Scientist: The target is Peroxin-7 from Viridiplantae: MTIQAHAYEVLTADWCKYNDCLVATGSVDKSIKVWDLRRPDKEVLVLYGHGYAVRKVVFSPHAETILASCSYDMTVRLWDIAAPEDSQLRVWDHHTEFAVGLDFSSLSEGMLASTGWDEMTYFWNQRENAR

The starting antibody Fv, numbered sequentially along each chain, is: VH: EVKLLESGGGLVQPGGSQKLSCAASGFSLSYVRMSWVRQAPGKGLEWIGEIKYDETTTNYTPSLKDKFIISRDNAKNTLYLQMSKVRSEDTALYYCARGTFFAFAYWGQGTTLTVSS VL: DIVMTQAAFSNPVTLGTSASISCRSSKSLLKDNGNSYFYWYLQKPGQSPQLLIYQVSIRLSGVPDRFSSSGSGTDFTLRISRVEAEDVGVYYCAQKVDKPTTFGGGTKLEIK

Modelled complex:
């Protein structure tokens, strides 16, 4: 099975940890898309907000509808895909260059790690204040 | 494995206050969006409001905004609905519901509030 | 608020025949991304509501394929082929395009 997920370069993909039919993709087109592989001809959700290429997306291992992303806009963002009308939850701008690496801790609930071209690696809980 | 159990209903006089609880098991309440929905006898479903995972961001049906307060205690894995100045039209079965990508895929059994003078 | 309108009753149906349930929204549910955030729920007698269909036409896992749904913008239809006794209940439509989330008034499916 193949999906033309974006009209521009697709840089990242990740599976939902609670539903193996849901995949998120991130692209140079600044968007994140969510796909239901049972009906793959059209994305089921598009997340806008990043100002430049989305370098990585990752689903939370502890919260089934929570997705994090990092971007060349130097931000890390948190999203709730269960609320298409109000999906962006947090923005962190602690990087001073491209944010390129991102992951959730599997064992420490809510803990995020990000890396960037500013030579920094950050560790923080997603409940900590944005900005 | 996901279960939601509402409690705290019963008989309340008009103008009174009541606090409903929703105990969650099989998942952590800390990282999900939760809602309260009610159903008056013989009537349809009415969304009351929601609370996001951060415990502070809430949204309500506008006509209910100043009357109901949604809160949660993540340590007890419990969602709450505080009601004040209840009226006879608040008589209903109150459900808690877990928001997923699929909207409300998980519901409790409901707890009945009866407002009677 | 977006008002979701349903008739209170469907036409009574004979077991094994088809039923249709309609829902209309007061505002287009179509978002800029081309998707409509529209849902169907069933409440069987004495039970909590259960989700059947999300995003207009996608069945939740475990929902029989005799349930189908279609629609556009403001008009949506749930179809049930080969109605069974277990399909009896009240069907609610719902939207998550704007807050507050709103439900239709419900349509009771009746068997002759």
């Amino acid at each position: 099975m193949t999906i033309q997920a974006h009209a521009y370069e697709v840089l990242t993909a990740d599976w939902c940890k609670y539903n193996d039919c849901l995949v998120a993709t991130g692209s140079v087109d600044k968007s994140i898309k969510v796909w239901d592989l049972r009906r793959p001809d059209k994305e089921v959700l598009v997340l806008y907000g990043h100002g430049y290429a989305v370098r990585k997306v990752v689903f939370s291992p502890h919260a089934e509808t929570i997705l994090a992303s990092c971007s060349y806009d130097m931000t890390v963002r948190l999203w709730d895909i269960a609320a298409p009308e109000d999906s962006q939850l947090r923005v962190w701008d602690h990087h001073t260059e491209f944010a390129v690496g991102l992951d959730f801790s599997s064992l420490s609930e809510g803990m995020l790690a990000s890396t960037g071209w500013d030579e920094m690696t950050y560790f923080w809980n997603q409940r900590e204040n944005a900005r | 494995e996901v279960k939601l159990l509402e409690s705290g209903g019963g008989l309340v006089q008009p103008g009174g206050s009541q606090k409903l609880s929703c105990a969650a098991s099989g998942f952590s309440l800390s990282y999900v969006r939760m809602s309260w929905v009610r159903q008056a006898p013989g009537k349809g479903l009415e969304w009351i409001g929601e609370i996001k995972y951060d415990e502070t961001t809430t949204n309500y049906t506008p006509s209910l905004k100043d009357k109901f307060i949604i809160s949660r205690d993540n340590a007890k894995n419990t969602l709450y609905l505080q009601m004040s100045k209840v009226r006879s039209e608040d008589t209903a079965l109150y459900y808690c519901a877990r928001g997923t990508f699929f909207a409300f895929a998980y519901w409790g059994q409901g707890t009945t509030l009866t407002v009677s003078s | 608020d977006i008002v979701m309108t349903q008739a209170a009753f469907s036409n009574p149906v004979t077991l094994g025949t088809s039923a249709s349930i309609s829902c209309r929204s007061s505002k287009s549910l179509l978002k800029d991304n081309g998707n409509s955030y529209f849902y169907w729920y069933l409440q069987k007698p004495g039970q909590s509501p259960q989700l059947l269909i999300y995003q207009v036409s996608i069945r939740l896992s475990g929902v029989p394929d005799r349930f189908s749904s279609s629609g556009s913008g403001t008009d949506f239809t749930l179809r049930i082929s080969r109605v069974e006794a277990e399909d009896v209940g009240v069907y609610y439509c719902a939207q998550k395009v704007d807050k507050p989330t709103t439900f239709g008034g419900g349509t009771k499916l009746e068997i002759k």

Colleague: Every structure and outcome here is a prediction, with no binding measurements behind it.

Scientist: What does VL N33I+Y37M+I58R do?

Colleague: Predicted affinity is far lower. In the starting design, Asn33 rests on target Val46, Tyr37 on target Leu45 and Pro84, and Ile58 on target Arg39. The variant has no reliable pose, so its contacts are unknown and no single mutation can be blamed.

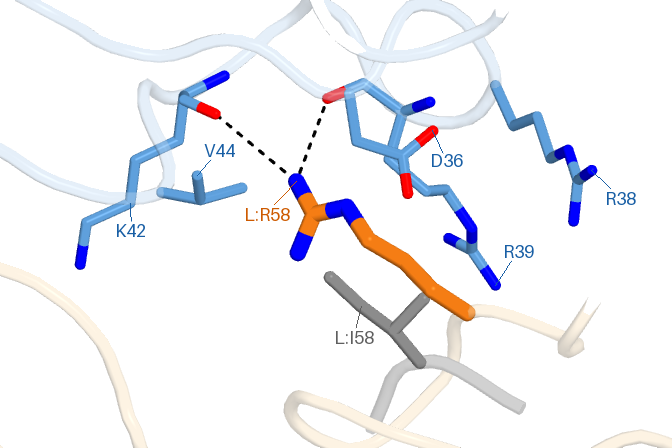
VL I58R is shown near target Asp36, Arg38 and Arg39, with the old side chain gray, the new one orange and target residues blue. Each close-up shows one of several predicted models, with close polar atoms joined by dashes; the discussion ignores those that don't recur across predictions.

Scientist: And VH T100Y with VL N35D+Y37R?

Colleague: That variant is also much less likely to bind, by the model. VH Thr100 and VL Asn35 only graze the target, so Tyr37 is the one substantial contact being replaced. It is a suspect, but again the placement is too uncertain to interpret.

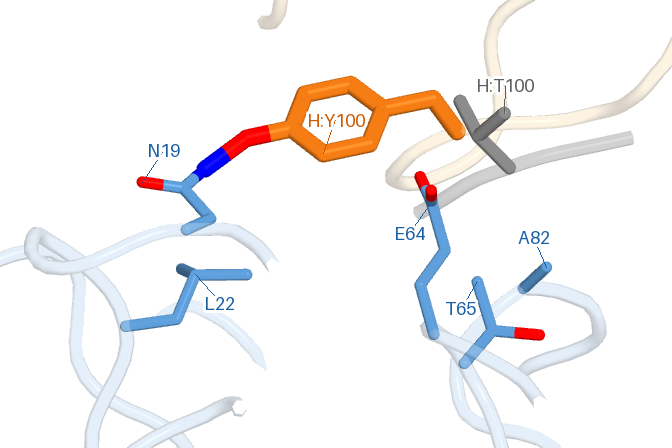
VH T100Y is shown with target Leu22, Glu64, Thr65 and Ala82.

Scientist: What about VL Y37L alone?

Colleague: It is predicted to bind far more weakly, with no dependable pose. Changing this CDR-L1 residue is therefore enough by itself. Leucine is hydrophobic, but perhaps cannot cover target Leu45 and Pro84 as a flat ring does.

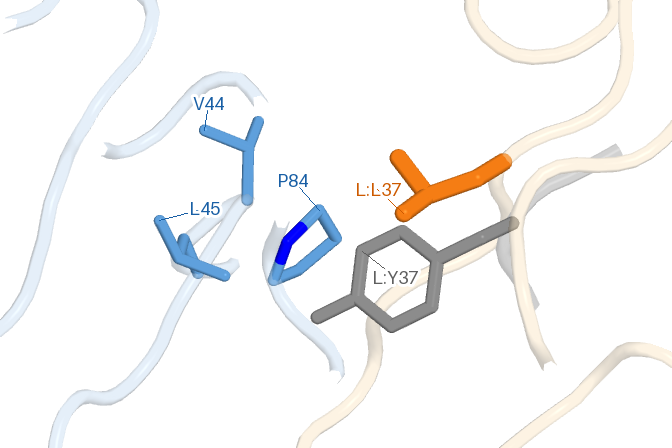
VL Y37L is shown with target Val44, Leu45 and Pro84.

Scientist: And VL Y37W?

Colleague: The modelled interface deteriorates, though less severely, and the pose stays uncertain. I infer that a ring helps here but that tyrosine's size and shape fit better. The starting design remains the incumbent.

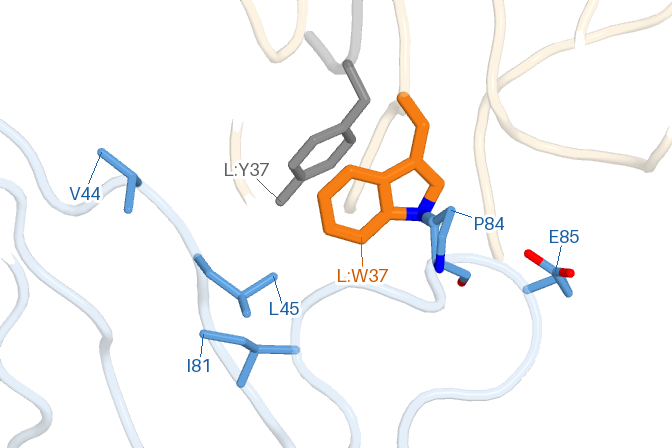
VL Y37W is shown with target Leu45, Ile81 and Pro84.

Scientist: How does VH D54F fare?

Colleague: It is predicted to bind much more tightly and becomes the incumbent. Asp54, in CDR-H2, only brushes target Arg90, whereas phenylalanine lies against target Glu109, Gly110, Gln126 and Arg127. A broad ring can cover the nonpolar stretches of polar side chains, which probably explains the gain. Nearby, VH Tyr53 picks up target Ala63 and VH Tyr31 picks up target His62, although VH Ser28 loses its hydrogen bond to target Glu109.

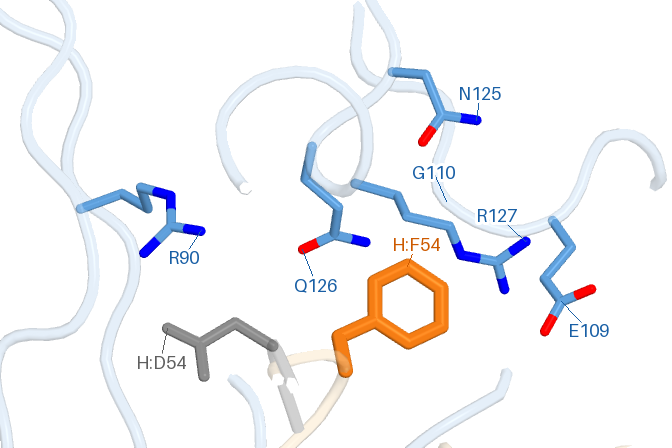
VH D54F is shown with target Glu109, Gly110, Gln126 and Arg127.

Scientist: What does VH A103G do on that background?

Colleague: Predicted affinity is higher, so it is carried forward too. Neither residue makes lasting contact with the target, but the neighboring VH Phe102 now reaches target Leu22. Glycine's flexibility may let CDR-H3 settle into that position.

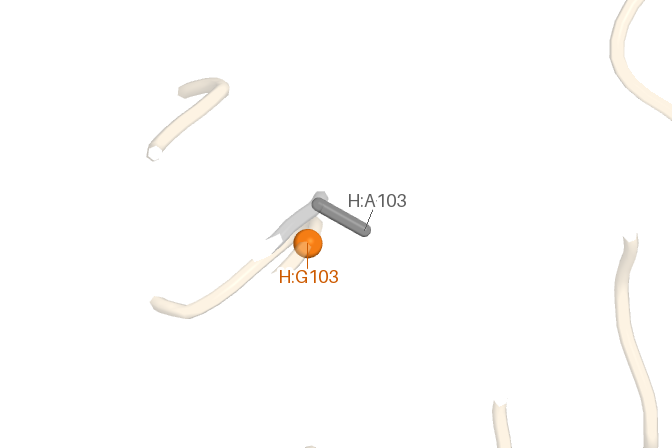
VH A103G is shown, with no target residue close enough to draw.

Scientist: And VH Y31D?

Colleague: Predicted affinity is about the same, and the incumbent stays. In CDR-H1, Tyr31 contacts target His62 and Ala63 and hydrogen-bonds to target Glu109. Aspartate keeps only Ala63 and puts a like charge near Glu109. The contacts don't explain why this costs so little.

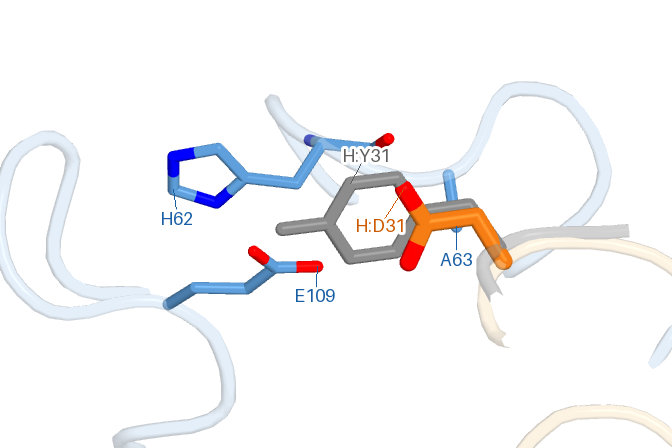
VH Y31D is shown with target His62, Ala63 and Glu109.

Scientist: What happens with VL R59M?

Colleague: The modelled interface is no better or worse overall, so the mutation is not kept. Both side chains merely skim target Arg38 from CDR-L2. With so little contact, charge here seems to matter little.

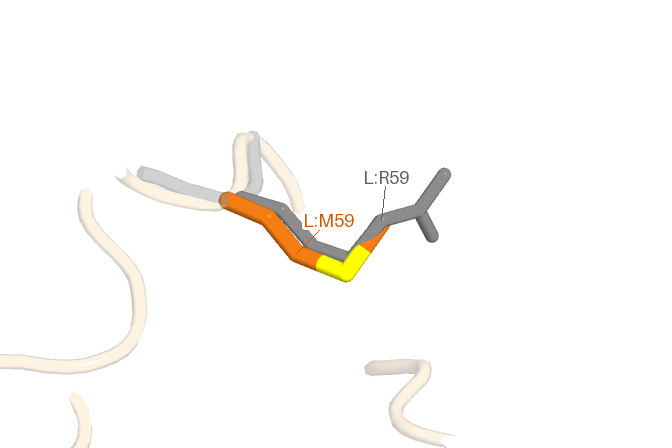
VL R59M is shown, with no target residue near enough to appear.

Scientist: How about VH T100Q+F101L with VL Y54N?

Colleague: The modelled interface deteriorates sharply. VH Phe101, in CDR-H3, fills a hydrophobic patch of target Leu22, Val34, Val44, Leu45 and Ile81, of which leucine retains only Leu22 and Ile81. The VL framework residue Tyr54 hydrogen-bonds to target Asp36 and touches target Val44, while asparagine does neither. VH Gln100 stays peripheral. Either lost ring could be responsible.

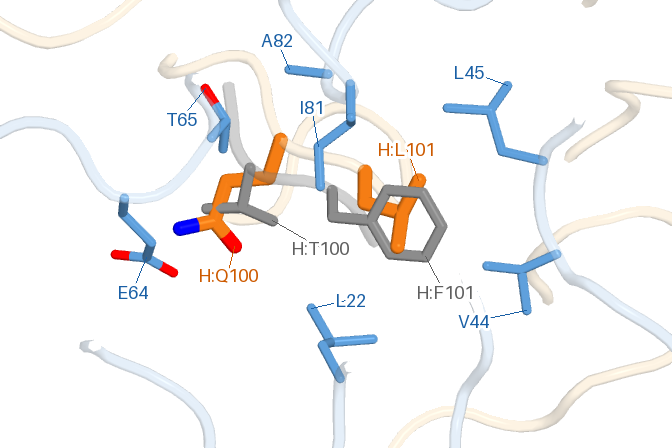
VH F101L and T100Q are shown with target Leu22, Val44, Leu45, Glu64 and Ile81.

Scientist: And VL K96G?

Colleague: It is far less likely to bind, by the model. Lys96, in CDR-L3, lies along target Pro84 and Glu85 and forms a salt bridge with the latter. Glycine leaves only a faint contact with Pro84, and the pose shifts. The lysine plausibly anchors the antibody on this acidic loop.

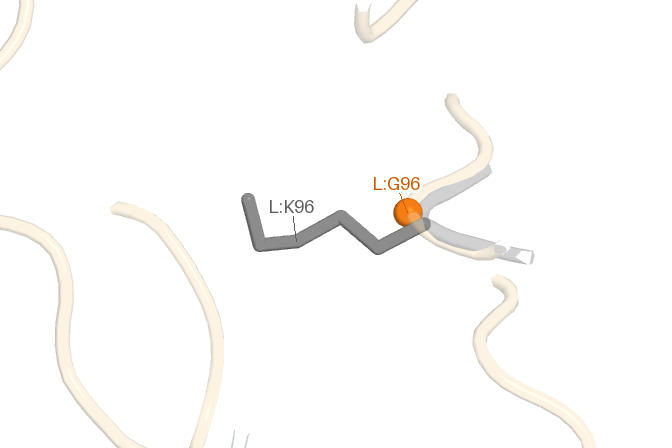
VL K96G is shown with the old binder laid onto the new pose and no target residue close enough to draw.

Scientist: What does VH Y53I give?

Colleague: Predicted affinity is essentially level, and the incumbent stands. Isoleucine keeps this CDR-H2 position's packing against target Ile66 and Leu89, while giving up target Ala63 and a hydrogen bond to target Gln126. That suggests the hydrophobic contact is the useful part.

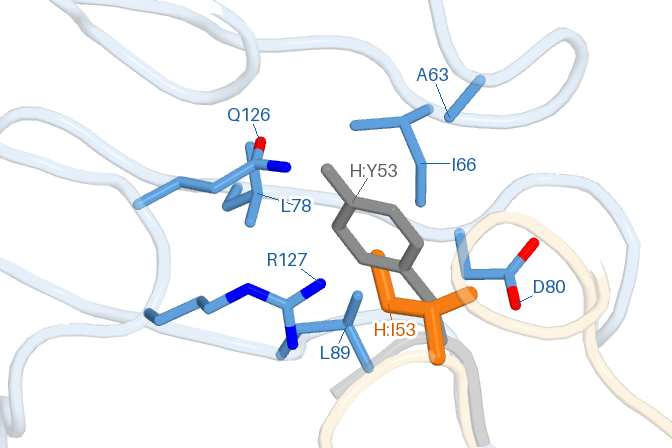
VH Y53I is shown with target Ala63, Ile66, Leu89 and Gln126.

Scientist: And VL Q55R?

Colleague: It is predicted to bind much more weakly. Both residues hydrogen-bond from CDR-L2 to the backbone of target Val44, so the local contact doesn't explain it. Elsewhere, VH Arg33 loses its hold on target Ala83 and Asp86. The longer, charged side chain may disturb how the whole Fv sits.

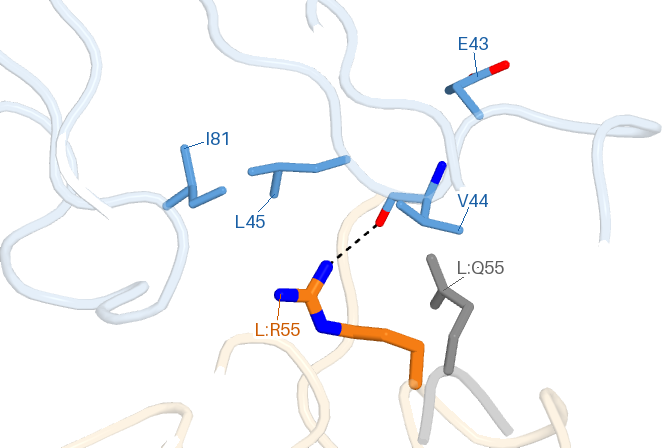
VL Q55R is shown with target Glu43, Val44 and Leu45.

Scientist: What about VH F54G?

Colleague: Predicted affinity drops steeply. The incumbent's ring rests on target Gln126 and Arg127, and glycine makes no stable contact. VH Tyr31 also loses its hydrogen bond to target Glu109, and VH Arg33 its bonds to target Asp86. Since aspartate fares poorly here too, the ring's packing seems to be what counts.

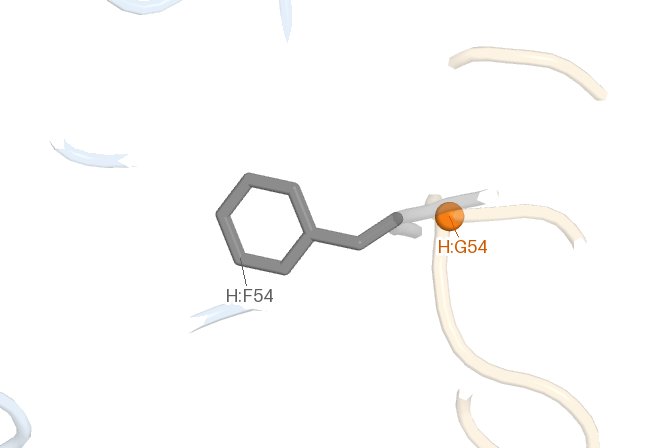
VH F54G is shown with the old binder superposed on the new pose and no target residue near enough to draw.

Scientist: And VH F102I?

Colleague: The variant is less likely to bind, by the model. Isoleucine fails to maintain the ring's contact with target Leu22. VH Phe101 also slips off target Leu45, and VL Tyr54 off target Val44, so Phe102 may support its neighbors as well.

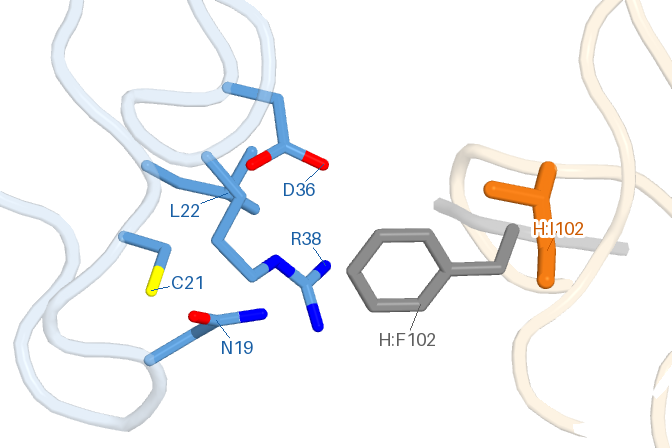
VH F102I is shown with target Asn19, Cys21 and Leu22.

Scientist: How does VH R33Y come out?

Colleague: It is predicted to bind far more weakly. Arg33, in CDR-H1, forms salt bridges with target Asp80 and Asp86, hydrogen-bonds to the Asp86 backbone and leans on target Ala83. Tyrosine only brushes Asp80 and Ala83. A neutral ring apparently cannot replace a positive charge between these carboxylates.

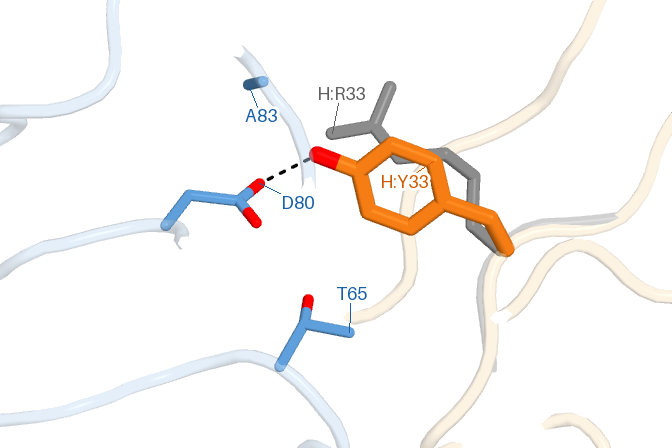
VH R33Y is shown with target Thr65, Asp80 and Ala83, the old binder laid onto the new pose.

Scientist: And VH Y31N with VL Y39P+Y54L?

Colleague: The modelled interface deteriorates greatly, leaving the incumbent in place. VH Asn31 keeps contact with target Ala63 and hydrogen-bonds to target Glu109 and the His62 backbone. VL Leu54, however, loses the tyrosine's contacts with target Asp36 and Val44. VL Pro39 gives up a slight contact with target Pro84 and could distort the backbone. I suspect the VL mutations, but neither is tested alone.

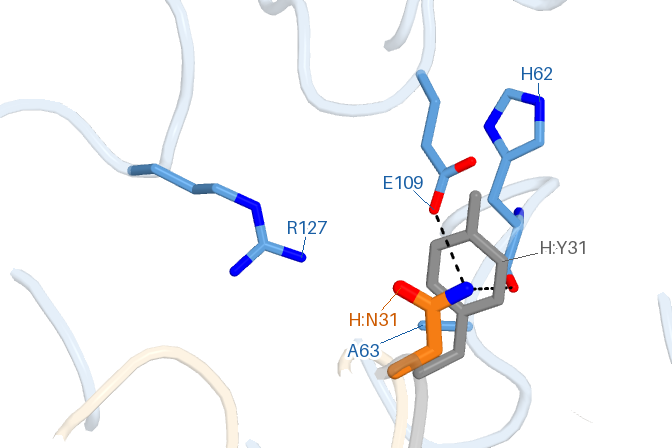
VH Y31N is shown with target His62, Ala63, Glu109 and Arg127.

Scientist: What about VH Y31D+Y53P with VL N33D?

Colleague: It is predicted to bind more tightly and becomes the incumbent. VH Asp31 still sits near the like charge of target Glu109, but now forms a salt bridge with target Arg127. VH Pro53 gives up target Ala63 and Gln126, keeps Ile66 and Leu89, and adds Asp80, while VH Phe54 gains target Ile66. VL Asp33 preserves the asparagine's packing on target Val46 and Tyr48 and adds a hydrogen bond to the Val46 backbone. Y31D alone makes no difference, so the gain needs something from the others, though the credit cannot be divided.

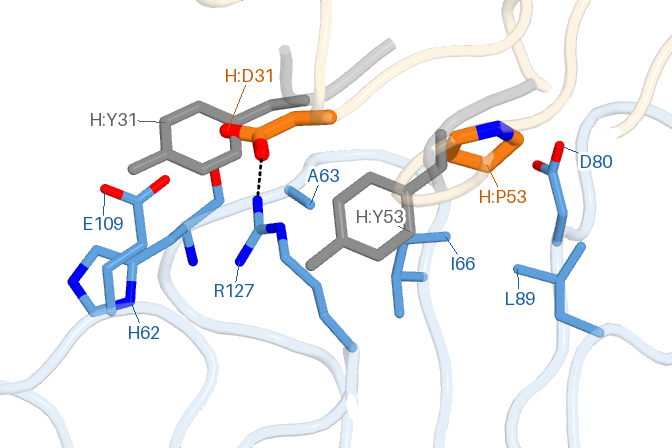
VH Y53P and Y31D are shown with target Ala63, Ile66, Asp80, Leu89, Glu109 and Arg127.

Scientist: Which design is best overall?

Colleague: That one, carrying VH Y31D+Y53P+D54F+A103G and VL N33D. Its predicted affinity is far higher than the starting design's, and its interface is modelled with confidence: VH: EVKLLESGGGLVQPGGSQKLSCAASGFSLSDVRMSWVRQAPGKGLEWIGEIKPFETTTNYTPSLKDKFIISRDNAKNTLYLQMSKVRSEDTALYYCARGTFFGFAYWGQGTTLTVSS VL: DIVMTQAAFSNPVTLGTSASISCRSSKSLLKDDGNSYFYWYLQKPGQSPQLLIYQVSIRLSGVPDRFSSSGSGTDFTLRISRVEAEDVGVYYCAQKVDKPTTFGGGTKLEIK

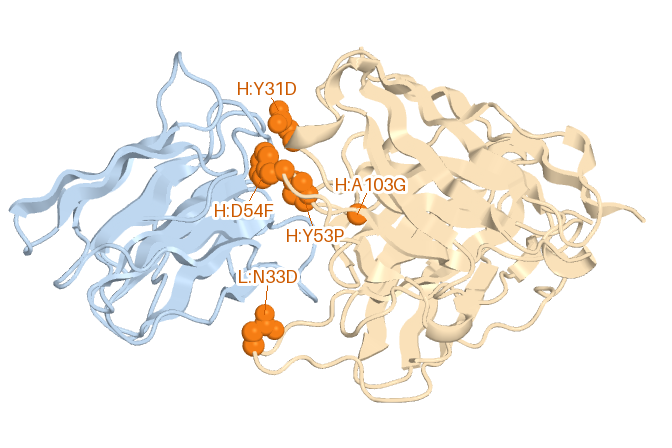
The final complex is shown with the target pale blue, the binder pale orange and side chains that differ from the start as orange spheres.

Scientist: So what does this target want from a binder?

Colleague: The predictions favor well-fitted aromatic rings: VH Phe54 against target Gln126, Arg127 and the nearby Ile66, VH Phe102 on target Leu22, and VL Tyr37 on target Leu45 and Pro84. VH Phe101 in the hydrophobic patch and VL Tyr54 at target Asp36 also look worth keeping, though they are changed only in combinations.

They also favor positive charges facing the target's acidic stretch, with VH Arg33 at Asp80 and Asp86 and VL Lys96 at Glu85. Glycine suits VH position 103, apparently by letting its neighbor pack. There is latitude at VH position 31 and VL position 59, and at VH position 53 while the nonpolar contact is kept.

The things to avoid are shrinking the key rings, enlarging VL Tyr37, removing those positive charges, and putting arginine in place of VL Gln55.